# Tuning an antibody against a sigma-70 region 4 protein

The starting design was an antibody Fv modelled against an RNA polymerase sigma-70 region 4 domain-containing protein from unclassified Bacillota. It sat across two helical stretches of the target and the loops that followed them.

Target sequence: MEIKRAVELLRGLADGVDPMTGRPLPDESVYNRPEIIRALHCVLRALQERADGAAATNAGRSWSAEEEARLLQEYGAGLTTETIARRHGRSIGAIETRLSELGQRDQIQFSMR

Starting design: VH: QVQLVQSGAEVKKPGASVKVSCKASGYTFTNYLMHWVRQAPGQGLEWIGKIAPKTGNTHFNQKFEDRATLTVDRSTSTVYMELSSLRSEDTAVYYCAKDNIFYLDYWGQGTTVTVSS VL: DIQMTQSPSSLSASVGDRVTITCRTSGNVGGFLAWYQQKPGKAPKLLIYNANRLHDAVPSRFSGSGSGTDYTLTISSLQPEDFATYYCQHLLSDTATFGGGTKVEIK

A model of the two together, with the target as the first chain:
């Protein structure tokens, strides 16, 4: 499922609407409970914040070998993932995910030696 | 084979300082962060802090910020942890541990530090 | 700062039992959670990283699961060498936080 479609569905639910029919959700629906509504808005806000950060600079760009080498050097230098994210113009989540993937690659190389 | 070898046991009086070494081998020393963790007798694991061997940059648990110092000697692939103003509560086994990007994959054998009158 | 709550703090079990240990975090750790085994007088050993990835040479009877704030270590059939203390650990936001530990003892 494309992220754009998933956001449309969740936004309907957060607004108290069945996104498939366009009808209001019943008052006793689990999606009308305050904690569920807060959870839906929390997720939608987080997705919007990531989209805004990604659109600012290097959003959606693939990882070159040069950028990956810089990323590993910055982590090994003791920079925070927040600082690294700012330098790369990427989200903190993108930095964390890519670092984890590169760490696994290094572990495979050591075990093969 | 990754190996972290720590200095021997220490007995100290309250108010003194202790310096524990951790010599690394079997990997590119400056590519990975080094952490320090302690364990008091019968207690759980407590994180002290970390150092980047590449730069000397450090980050600490707030509890230890004013008493702990981490340093590195890149020429010998050795990190050092110094704890000052020792109290009996600092009696513990102190471990160094290698960071492999968000987890600690190799640990030193531990160094027992005993603080008693 | 992320707080880590392990449960139970201890348990007694027999060889062959299925053992489940939980770790709850005060905030979402994004699956960046590790599990360690420690035997008396020994350094901890890494079992699982990134919530569900087995470290090299770890027996397949160990598994990890979970996401967000709730994580589980499972031993499918307890062996004599598995009687130890188990710690969860989170390492992000430039700090490392350990759970309080779960001691697994012989019944």
């Amino acid at each position: 499922m494309e992220i754009k479609r998933a956001v449309e569905l969740l936004r309907g639910l957060a607004d108290g609407v069945d996104p498939m029919t366009g009808r209001p959700l019943p008052d006793e629906s689990v999606y009308n409970r305050p904690e569920i509504i807060r959870a839906l808005h929390c997720v939608l806000r987080a997705l919007q914040e990531r989209a805004d950060g990604a659109a600012a600079t290097n959003a959606g760009r693939s990882w070159s070998a040069e950028e990956e080498a810089r990323l590993l050097q910055e982590y090994g230098a003791g920079l925070t993932t927040e600082t690294i994210a700012r330098r790369h113009g990427r989200s903190i989540g993108a930095i964390e995910t890519r670092l984890s993937e590169l760490g696994q690659r290094d572990q495979i190389q050591f075990s093969m030696r | 084979q990754v190996q972290l070898v720590q200095s021997g046991a220490e007995v100290k009086k309250p108010g003194a300082s202790v310096k524990v070494s951790c010599k690394a081998s079997g990997y590119t020393f400056t590519n990975y962060l080094m952490h320090w963790v302690r364990q008091a007798p019968g207690q759980g694991l407590e994180w002290i802090g970390k150092i980047a061997p590449k730069t000397g940059n450090t980050h600490f648990n707030q509890k230890f910020e004013d008493r702990a110092t981490l340093t590195v000697d890149r020429s010998t692939s050795t990190v050092y942890m110094e704890l000052s103003s020792l109290r009996s509560e600092d009696t513990a086994v102190y471990y160094c541990a290698k960071d492999n990007i968000f987890y600690l994959d190799y640990w030193g054998q531990g160094t027992t530090v005993t603080v008693s009158s | 700062d992320i707080q880590m709550t392990q449960s139970p703090s201890s348990l007694s079990a027999s060889v062959g039992d299925r053992v489940t240990i939980t770790c709850r975090t005060s905030g979402n750790v994004g699956g960046f959670l590790a599990w360690y085994q420690q035997k008396p007088g020994k350094a901890p050993k890494l079992l699982i990283y990134n919530a569900n990835r087995l470290h090299d040479a770890v027996p397949s009877r160990f598994s990890g699961s979970g996401s967000g704030t709730d994580y589980t270590l499972t031993i499918s059939s307890l062996q004599p060498e598995d009687f130890a203390t188990y710690y969860c650990q989170h390492l992000l936001s430039d700090t490392a936080t350990f759970g309080g530990g779960t001691k697994v003892e012989i019944k």

Numbering runs sequentially along each chain, and antibody residues are marked heavy or light. At the centre, heavy Asp99 hydrogen-bonded to target Tyr75, while heavy Leu33, Ile101 and Phe102 packed around the same residue. CDR-H2 held target Ala77, heavy Tyr32 lay against target Phe110, and the light chain met target Thr80, Glu96, Ser100 and Gln104.

All structures and binding effects here were computed rather than measured, so they may be mistaken. Each variant was compared with its parent, the best design up to that point.

## 1. Heavy Thr55 to Gly, heavy Ile101 to Thr

These substitutions were predicted to weaken binding greatly. Heavy Thr55 had hydrogen-bonded to the backbone of target Ala77, and heavy Ile101 had packed against target Tyr75 and Leu99. The variant could not be placed reliably. Losing either the hydroxyl or the hydrophobic bulk might have been responsible.

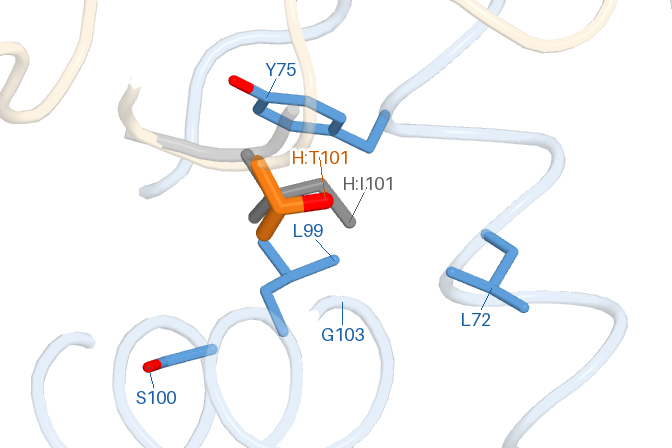
Heavy Ile101 to Thr, with the old side chain gray, the new one orange, and target residues including Tyr75 and Leu99 blue. Each close-up shows one of several predicted models, with close polar atoms joined by dashes; the description keeps to bonds found in a majority of the models.

## 2. Heavy Tyr103 to His

This change was predicted to be neutral, and the parent was kept. Neither ring made steady contact with the target from this CDR-H3 position, which probably explained the indifference.

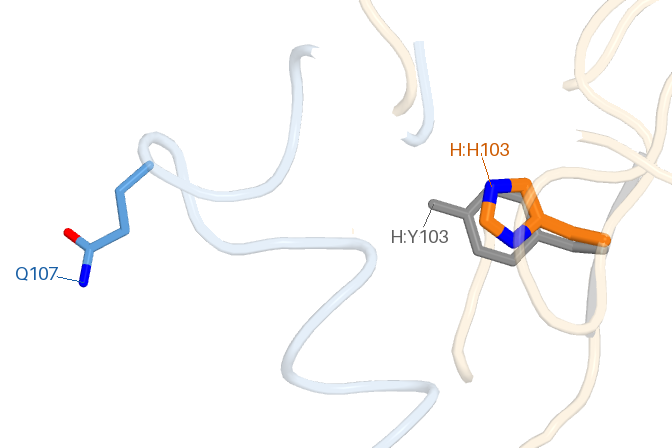
Heavy Tyr103 to His, shown with target Gln107.

## 3. Heavy Ala52 to Leu, heavy Ile101 to Thr

The variant ranked far worse, with no dependable binding pose. Heavy Ala52 had rested against target Ala77, where leucine may have been too bulky. Threonine again put a smaller, polar side chain at heavy position 101, so either substitution could have done the damage.

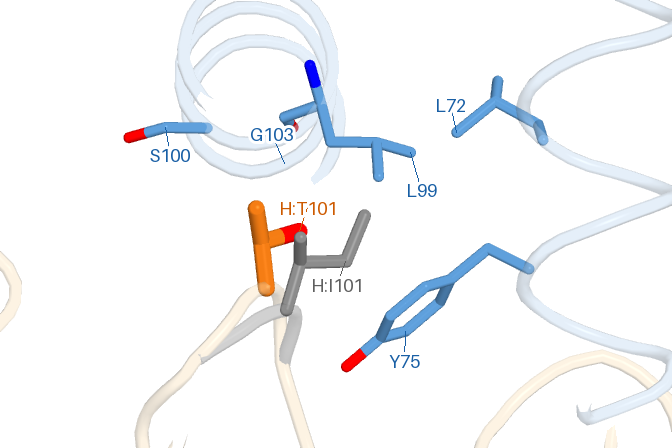
Heavy Ile101 to Thr, overlaid on the parent's pose beside target Tyr75 and Leu99.

## 4. Heavy Leu33 to Ala, light His55 to Phe

The predicted effect was strongly negative. Heavy Leu33, in CDR-H1, had covered target Tyr75 and Gly76, whereas light His55, in CDR-L2, had no steady target partner. Lost leucine packing was the simpler explanation, although the changes came together and the new pose was uncertain.

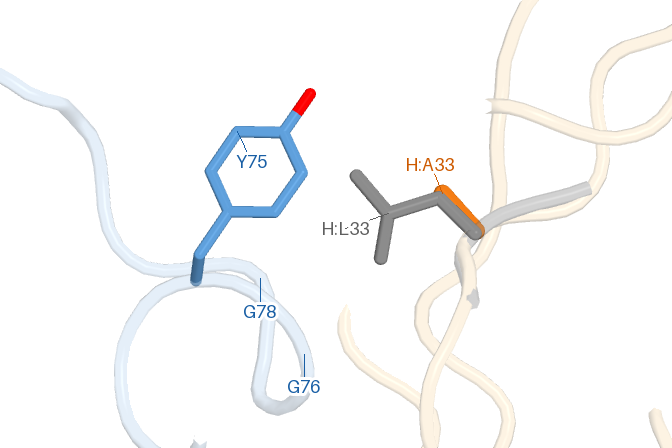
Heavy Leu33 to Ala, overlaid on the parent's pose with target Tyr75, Gly76 and Gly78.

## 5. Heavy Leu33 to Arg, light Asp94 to Ser

The modelled interaction got much weaker, and no convincing complex emerged. Arginine brought a charge to where leucine had packed against target Tyr75 and Gly76, plausibly a poor match. Replacing light Asp94, which had touched target Thr80, may also have contributed.

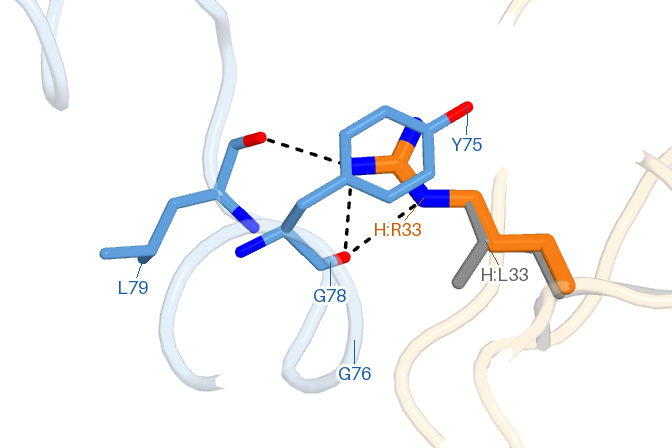
Heavy Leu33 to Arg near target Tyr75, Gly76, Gly78 and Leu79.

## 6. Heavy Ile101 to Phe

This substitution was predicted to be deleterious. Isoleucine had fitted against target Tyr75 and Leu99, but with phenylalanine the antibody's placement became uncertain. Both side chains are hydrophobic, which suggested that size and shape mattered here too.

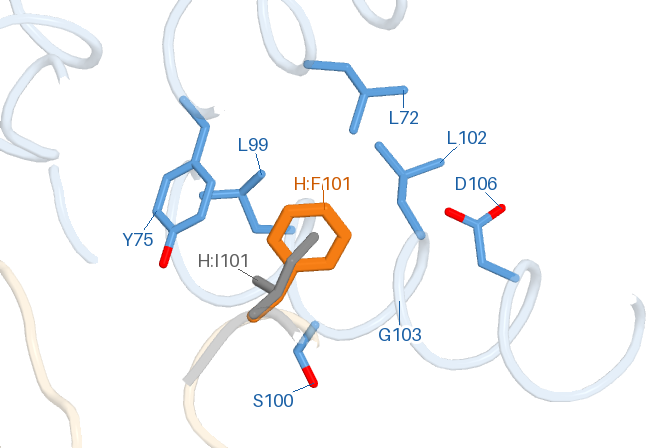
Heavy Ile101 to Phe among target Leu72, Tyr75, Leu99 and Leu102.

## 7. Heavy Ala52 to Val, heavy Asn57 to Tyr

Together these ranked far below the parent. Both CDR-H2 residues had engaged target Ala77, the alanine through packing and the asparagine through a hydrogen bond to its backbone. Larger side chains may have crowded this close approach, though there was no trustworthy pose to confirm it.

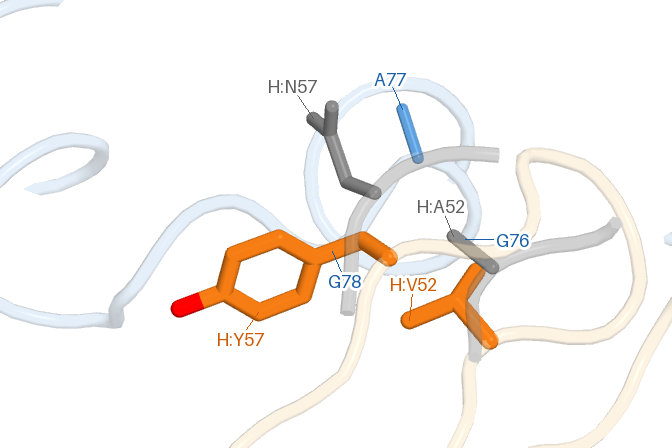
Heavy Ala52 to Val and Asn57 to Tyr beside target Gly76, Ala77 and Gly78.

## 8. Heavy Asp99 to Glu, heavy Tyr103 to Arg

These substitutions were predicted to strengthen binding, and both were carried forward. Glutamate, one carbon longer than aspartate, kept the hydrogen bond and packing with target Tyr75. Arginine, a long and flexible donor, hydrogen-bonded to the backbone of target Gly103, where tyrosine had made no steady contact. That bond was a plausible source of the gain, but this variant could not separate the two changes.

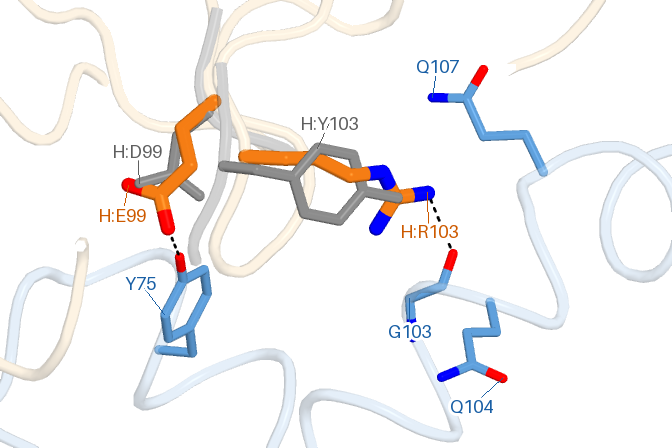
Heavy Asp99 to Glu and Tyr103 to Arg with target Tyr75, Gly103, Gln104 and Gln107.

## 9. Light Leu92 to Ser

The predicted effect was positive, and this variant became the parent. Leucine, in CDR-L3, had leaned on target Glu96, while serine had no lasting contact of its own. However, light Ser93 gained packing against target Thr80 and Thr81, as did light Arg53 against target Gln104. The smaller residue may have let the light chain settle more closely.

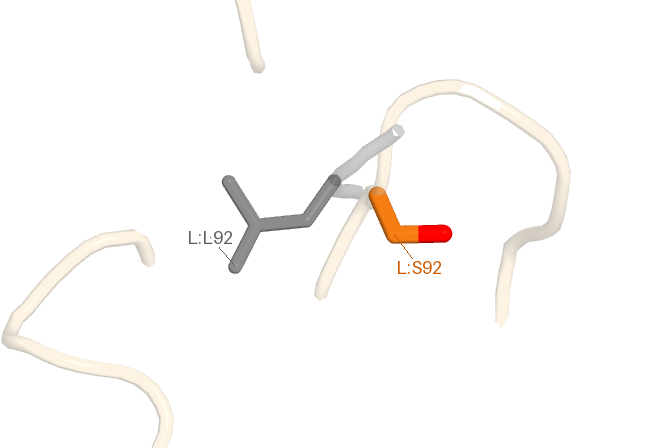
Light Leu92 to Ser, with the earlier antibody overlaid on the new pose and no target residue near enough to draw.

## 10. Heavy Tyr27 to Val, heavy His59 to Thr

This pair ranked worse. Heavy Tyr27 had packed against target Phe110, and heavy His59 had grazed target Gly78 and Thr80. Neither shorter replacement kept those contacts, suggesting a loss of reach. A hydrogen bond from heavy Tyr32 to target Asp106 also disappeared.

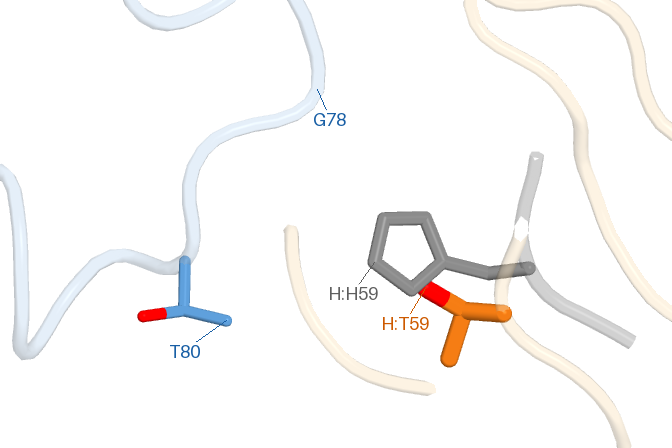
Heavy His59 to Thr near target Gly78 and Thr80.

## 11. Heavy Gly26 to Gln, heavy Ile101 to Leu

The combination was predicted to be highly deleterious. Leucine kept isoleucine's contacts with target Tyr75, Leu99 and Gly103, and even added target Leu72 and Leu102. Glutamine lost glycine's faint touch on target Phe110, and hydrogen bonds from heavy Tyr32 to target Asp106 and light Asp56 to target Ser111 vanished. These contacts did not readily explain so large a drop.

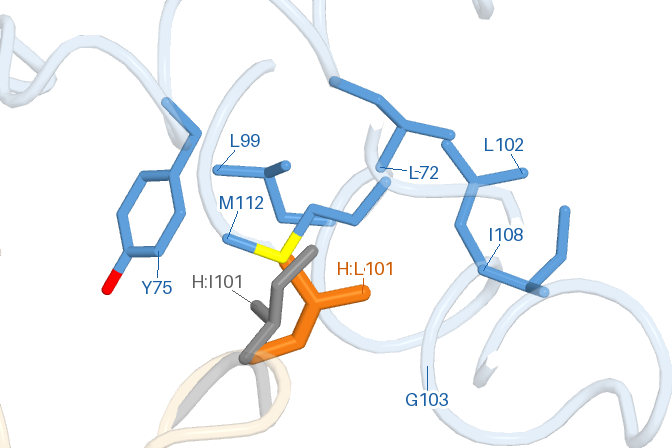
Heavy Ile101 to Leu among target Leu72, Tyr75, Leu99 and Leu102, with the parent overlaid on the new pose.

## 12. Heavy Arg103 to Glu

Reversing this charge made the modelled interaction far weaker. In the parent, arginine hydrogen-bonded to target Gln107 and the backbone of target Gly103, and glutamate held on to neither. A carboxylate cannot donate a hydrogen bond to a backbone carbonyl, so the site appeared to favor a long donor.

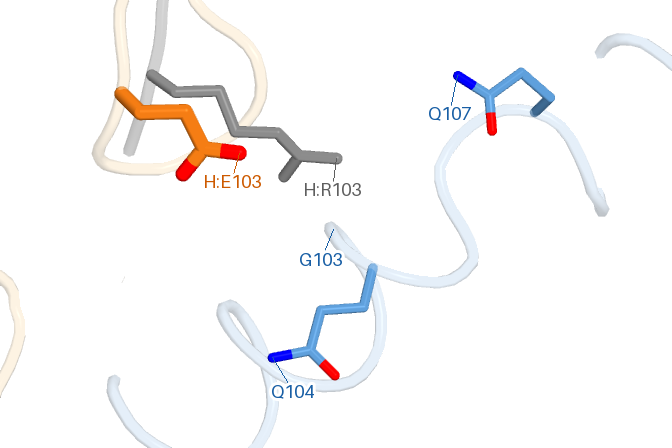
Heavy Arg103 to Glu beside target Gly103, Gln104 and Gln107.

## 13. Heavy Asn100 to Lys, light Leu91 to Ile

The combination was predicted to be beneficial, and both substitutions were kept. Asparagine had only skimmed target Gly103, Asp106 and Gln107, whereas lysine packed against target Ile108, probably through its hydrocarbon stem. Light Ile91 just reached target Tyr75, which leucine had not. Either change could have helped. The hydrogen bonds from heavy Tyr32 to target Asp106 and light Asp56 to target Ser111 were lost here too, so neither seemed essential.

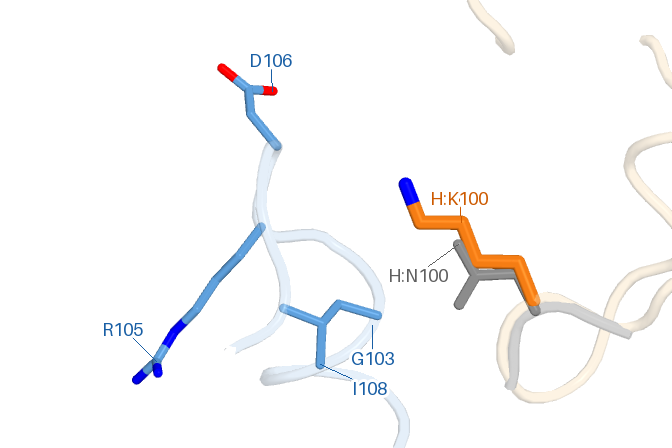
Heavy Asn100 to Lys near target Gly103, Asp106 and Ile108, with the earlier antibody overlaid on the new pose.

## 14. Heavy Asn57 to Ser, light Ile91 to Leu

Binding was predicted to weaken. Heavy Asn57 had been hydrogen-bonding to the backbone of target Gly78, but serine, perhaps too short, only brushed that region. Heavy His59 also lost its bond to the same backbone. The return to light Leu91 removed the slight contact with target Tyr75, so the cost may have been shared.

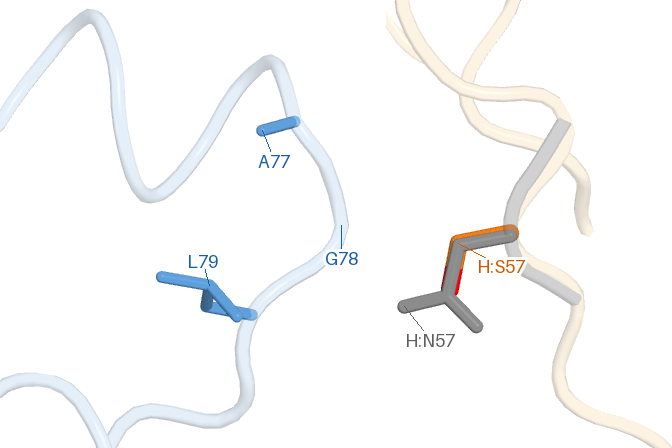
Heavy Asn57 to Ser with target Ala77, Gly78 and Leu79.

## 15. Heavy Phe102 to Leu, light Asn50 to Gly

This variant ranked much worse. The phenylalanine ring had spanned target Tyr75, Glu96, Leu99 and Ser100, while leucine reached only target Tyr75 and Glu96. Glycine gave up marginal contacts with target Ser100 and Gln104. Light Phe32 gained packing on target Thr97, but heavy Lys54 lost it on target Ala77. Thinner packing across the two helices was a likely contributor.

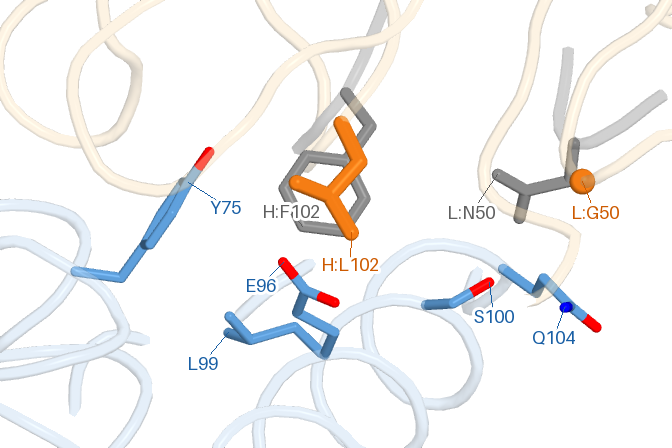
Heavy Phe102 to Leu and light Asn50 to Gly with target Tyr75, Glu96, Leu99, Ser100 and Gln104.

## 16. Heavy Lys54 to Ser, heavy Glu99 to Phe

A large negative effect was predicted, and the pose was unresolved. Lysine had hydrogen-bonded to target Gln73 and lain along target Gly76 and Ala77, while glutamate had bonded to target Tyr75. Serine lacks lysine's reach and phenylalanine lacks glutamate's acceptor oxygens, so both anchors may have failed.

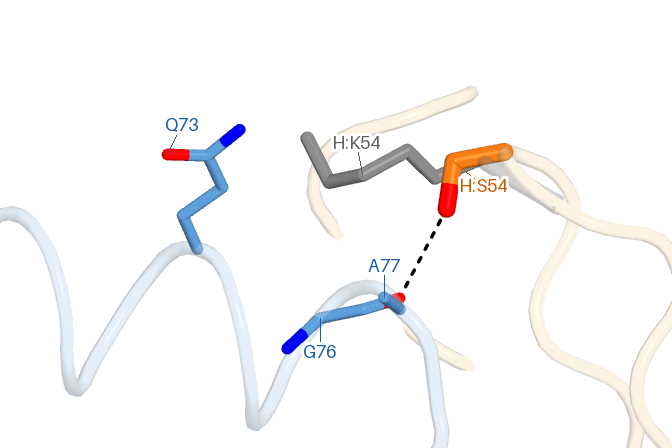
Heavy Lys54 to Ser beside target Gln73, Gly76 and Ala77.

## 17. Heavy Arg103 to Tyr

Restoring the original tyrosine weakened the modelled interaction. The hydrogen bond to the backbone of target Gly103 went, along with the packing of heavy Lys100 against target Ile108. This single substitution isolated arginine's advantage over tyrosine, and suggested that it also helped position the rest of CDR-H3.

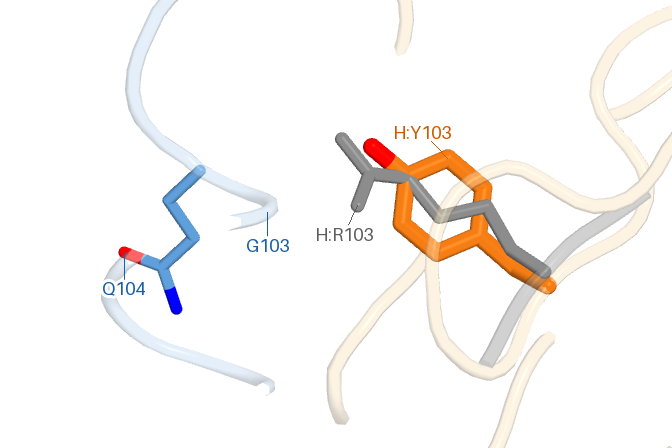
Heavy Arg103 to Tyr near target Gly103 and Gln104.

## 18. Heavy Thr55 to Ile, heavy Glu99 to Met

These changes were predicted to weaken binding sharply. Threonine had hydrogen-bonded to the backbone of target Ala77, and glutamate to target Tyr75. With nonpolar replacements, no reliable pose was found. Hydrophobic bulk apparently could not stand in for at least one of these polar groups.

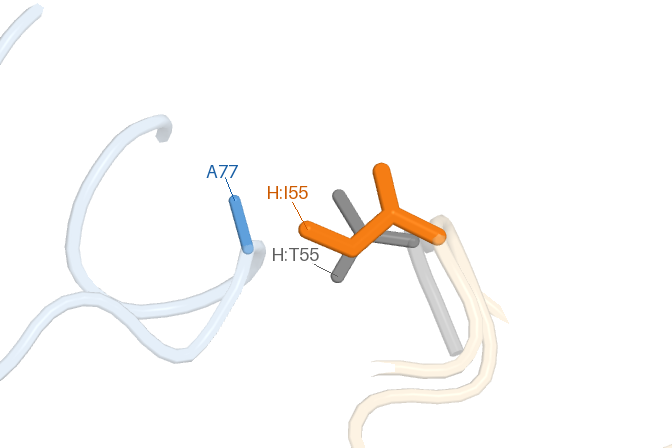
Heavy Thr55 to Ile beside target Ala77.

## The best design

Variant 13 was the best overall and ranked far better than the start. It carried heavy Asp99 to Glu, Asn100 to Lys and Tyr103 to Arg, together with light Leu91 to Ile and Leu92 to Ser. Its interface was predicted with confidence.

Final design: VH: QVQLVQSGAEVKKPGASVKVSCKASGYTFTNYLMHWVRQAPGQGLEWIGKIAPKTGNTHFNQKFEDRATLTVDRSTSTVYMELSSLRSEDTAVYYCAKEKIFRLDYWGQGTTVTVSS VL: DIQMTQSPSSLSASVGDRVTITCRTSGNVGGFLAWYQQKPGKAPKLLIYNANRLHDAVPSRFSGSGSGTDYTLTISSLQPEDFATYYCQHISSDTATFGGGTKVEIK

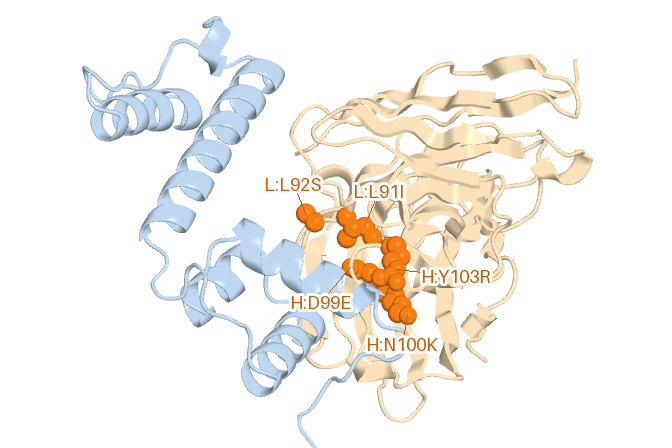
The whole final complex, with the target pale blue, the antibody pale orange, and side chains that differ from the start as orange spheres.

## What this target wants from a binder

The predictions favored a closely fitted core around target Tyr75 and Leu99: leucine at heavy 33, isoleucine at heavy 101, an aromatic ring at heavy 102, and an acidic hydrogen-bond acceptor at heavy 99. Of these, only heavy 101 was changed alone, so the other preferences were inferred from paired substitutions.

Around target Ala77 and Gly78, where a helix gave way to a loop, the predictions favored a small residue at heavy 52 and polar side chains able to bond to backbone, namely heavy Thr55, Asn57 and His59. Heavy Lys54 added a longer reach to target Gln73. This evidence also came from pairs.

The clearest predicted gains lay beside the core. Arginine at heavy 103 reached the backbone of target Gly103, and a small serine at light 92 apparently let its neighbor, light Ser93, engage target Thr80 and Thr81. Heavy Lys100 and light Ile91 were favored as a pair.

The predictions argued against an acid at heavy 103 and an aromatic ring at heavy 101. Less directly, they also argued against other replacements of heavy Ile101, added bulk at heavy 52, a small or charged residue at heavy 33, and nonpolar side chains at heavy 55 or 99.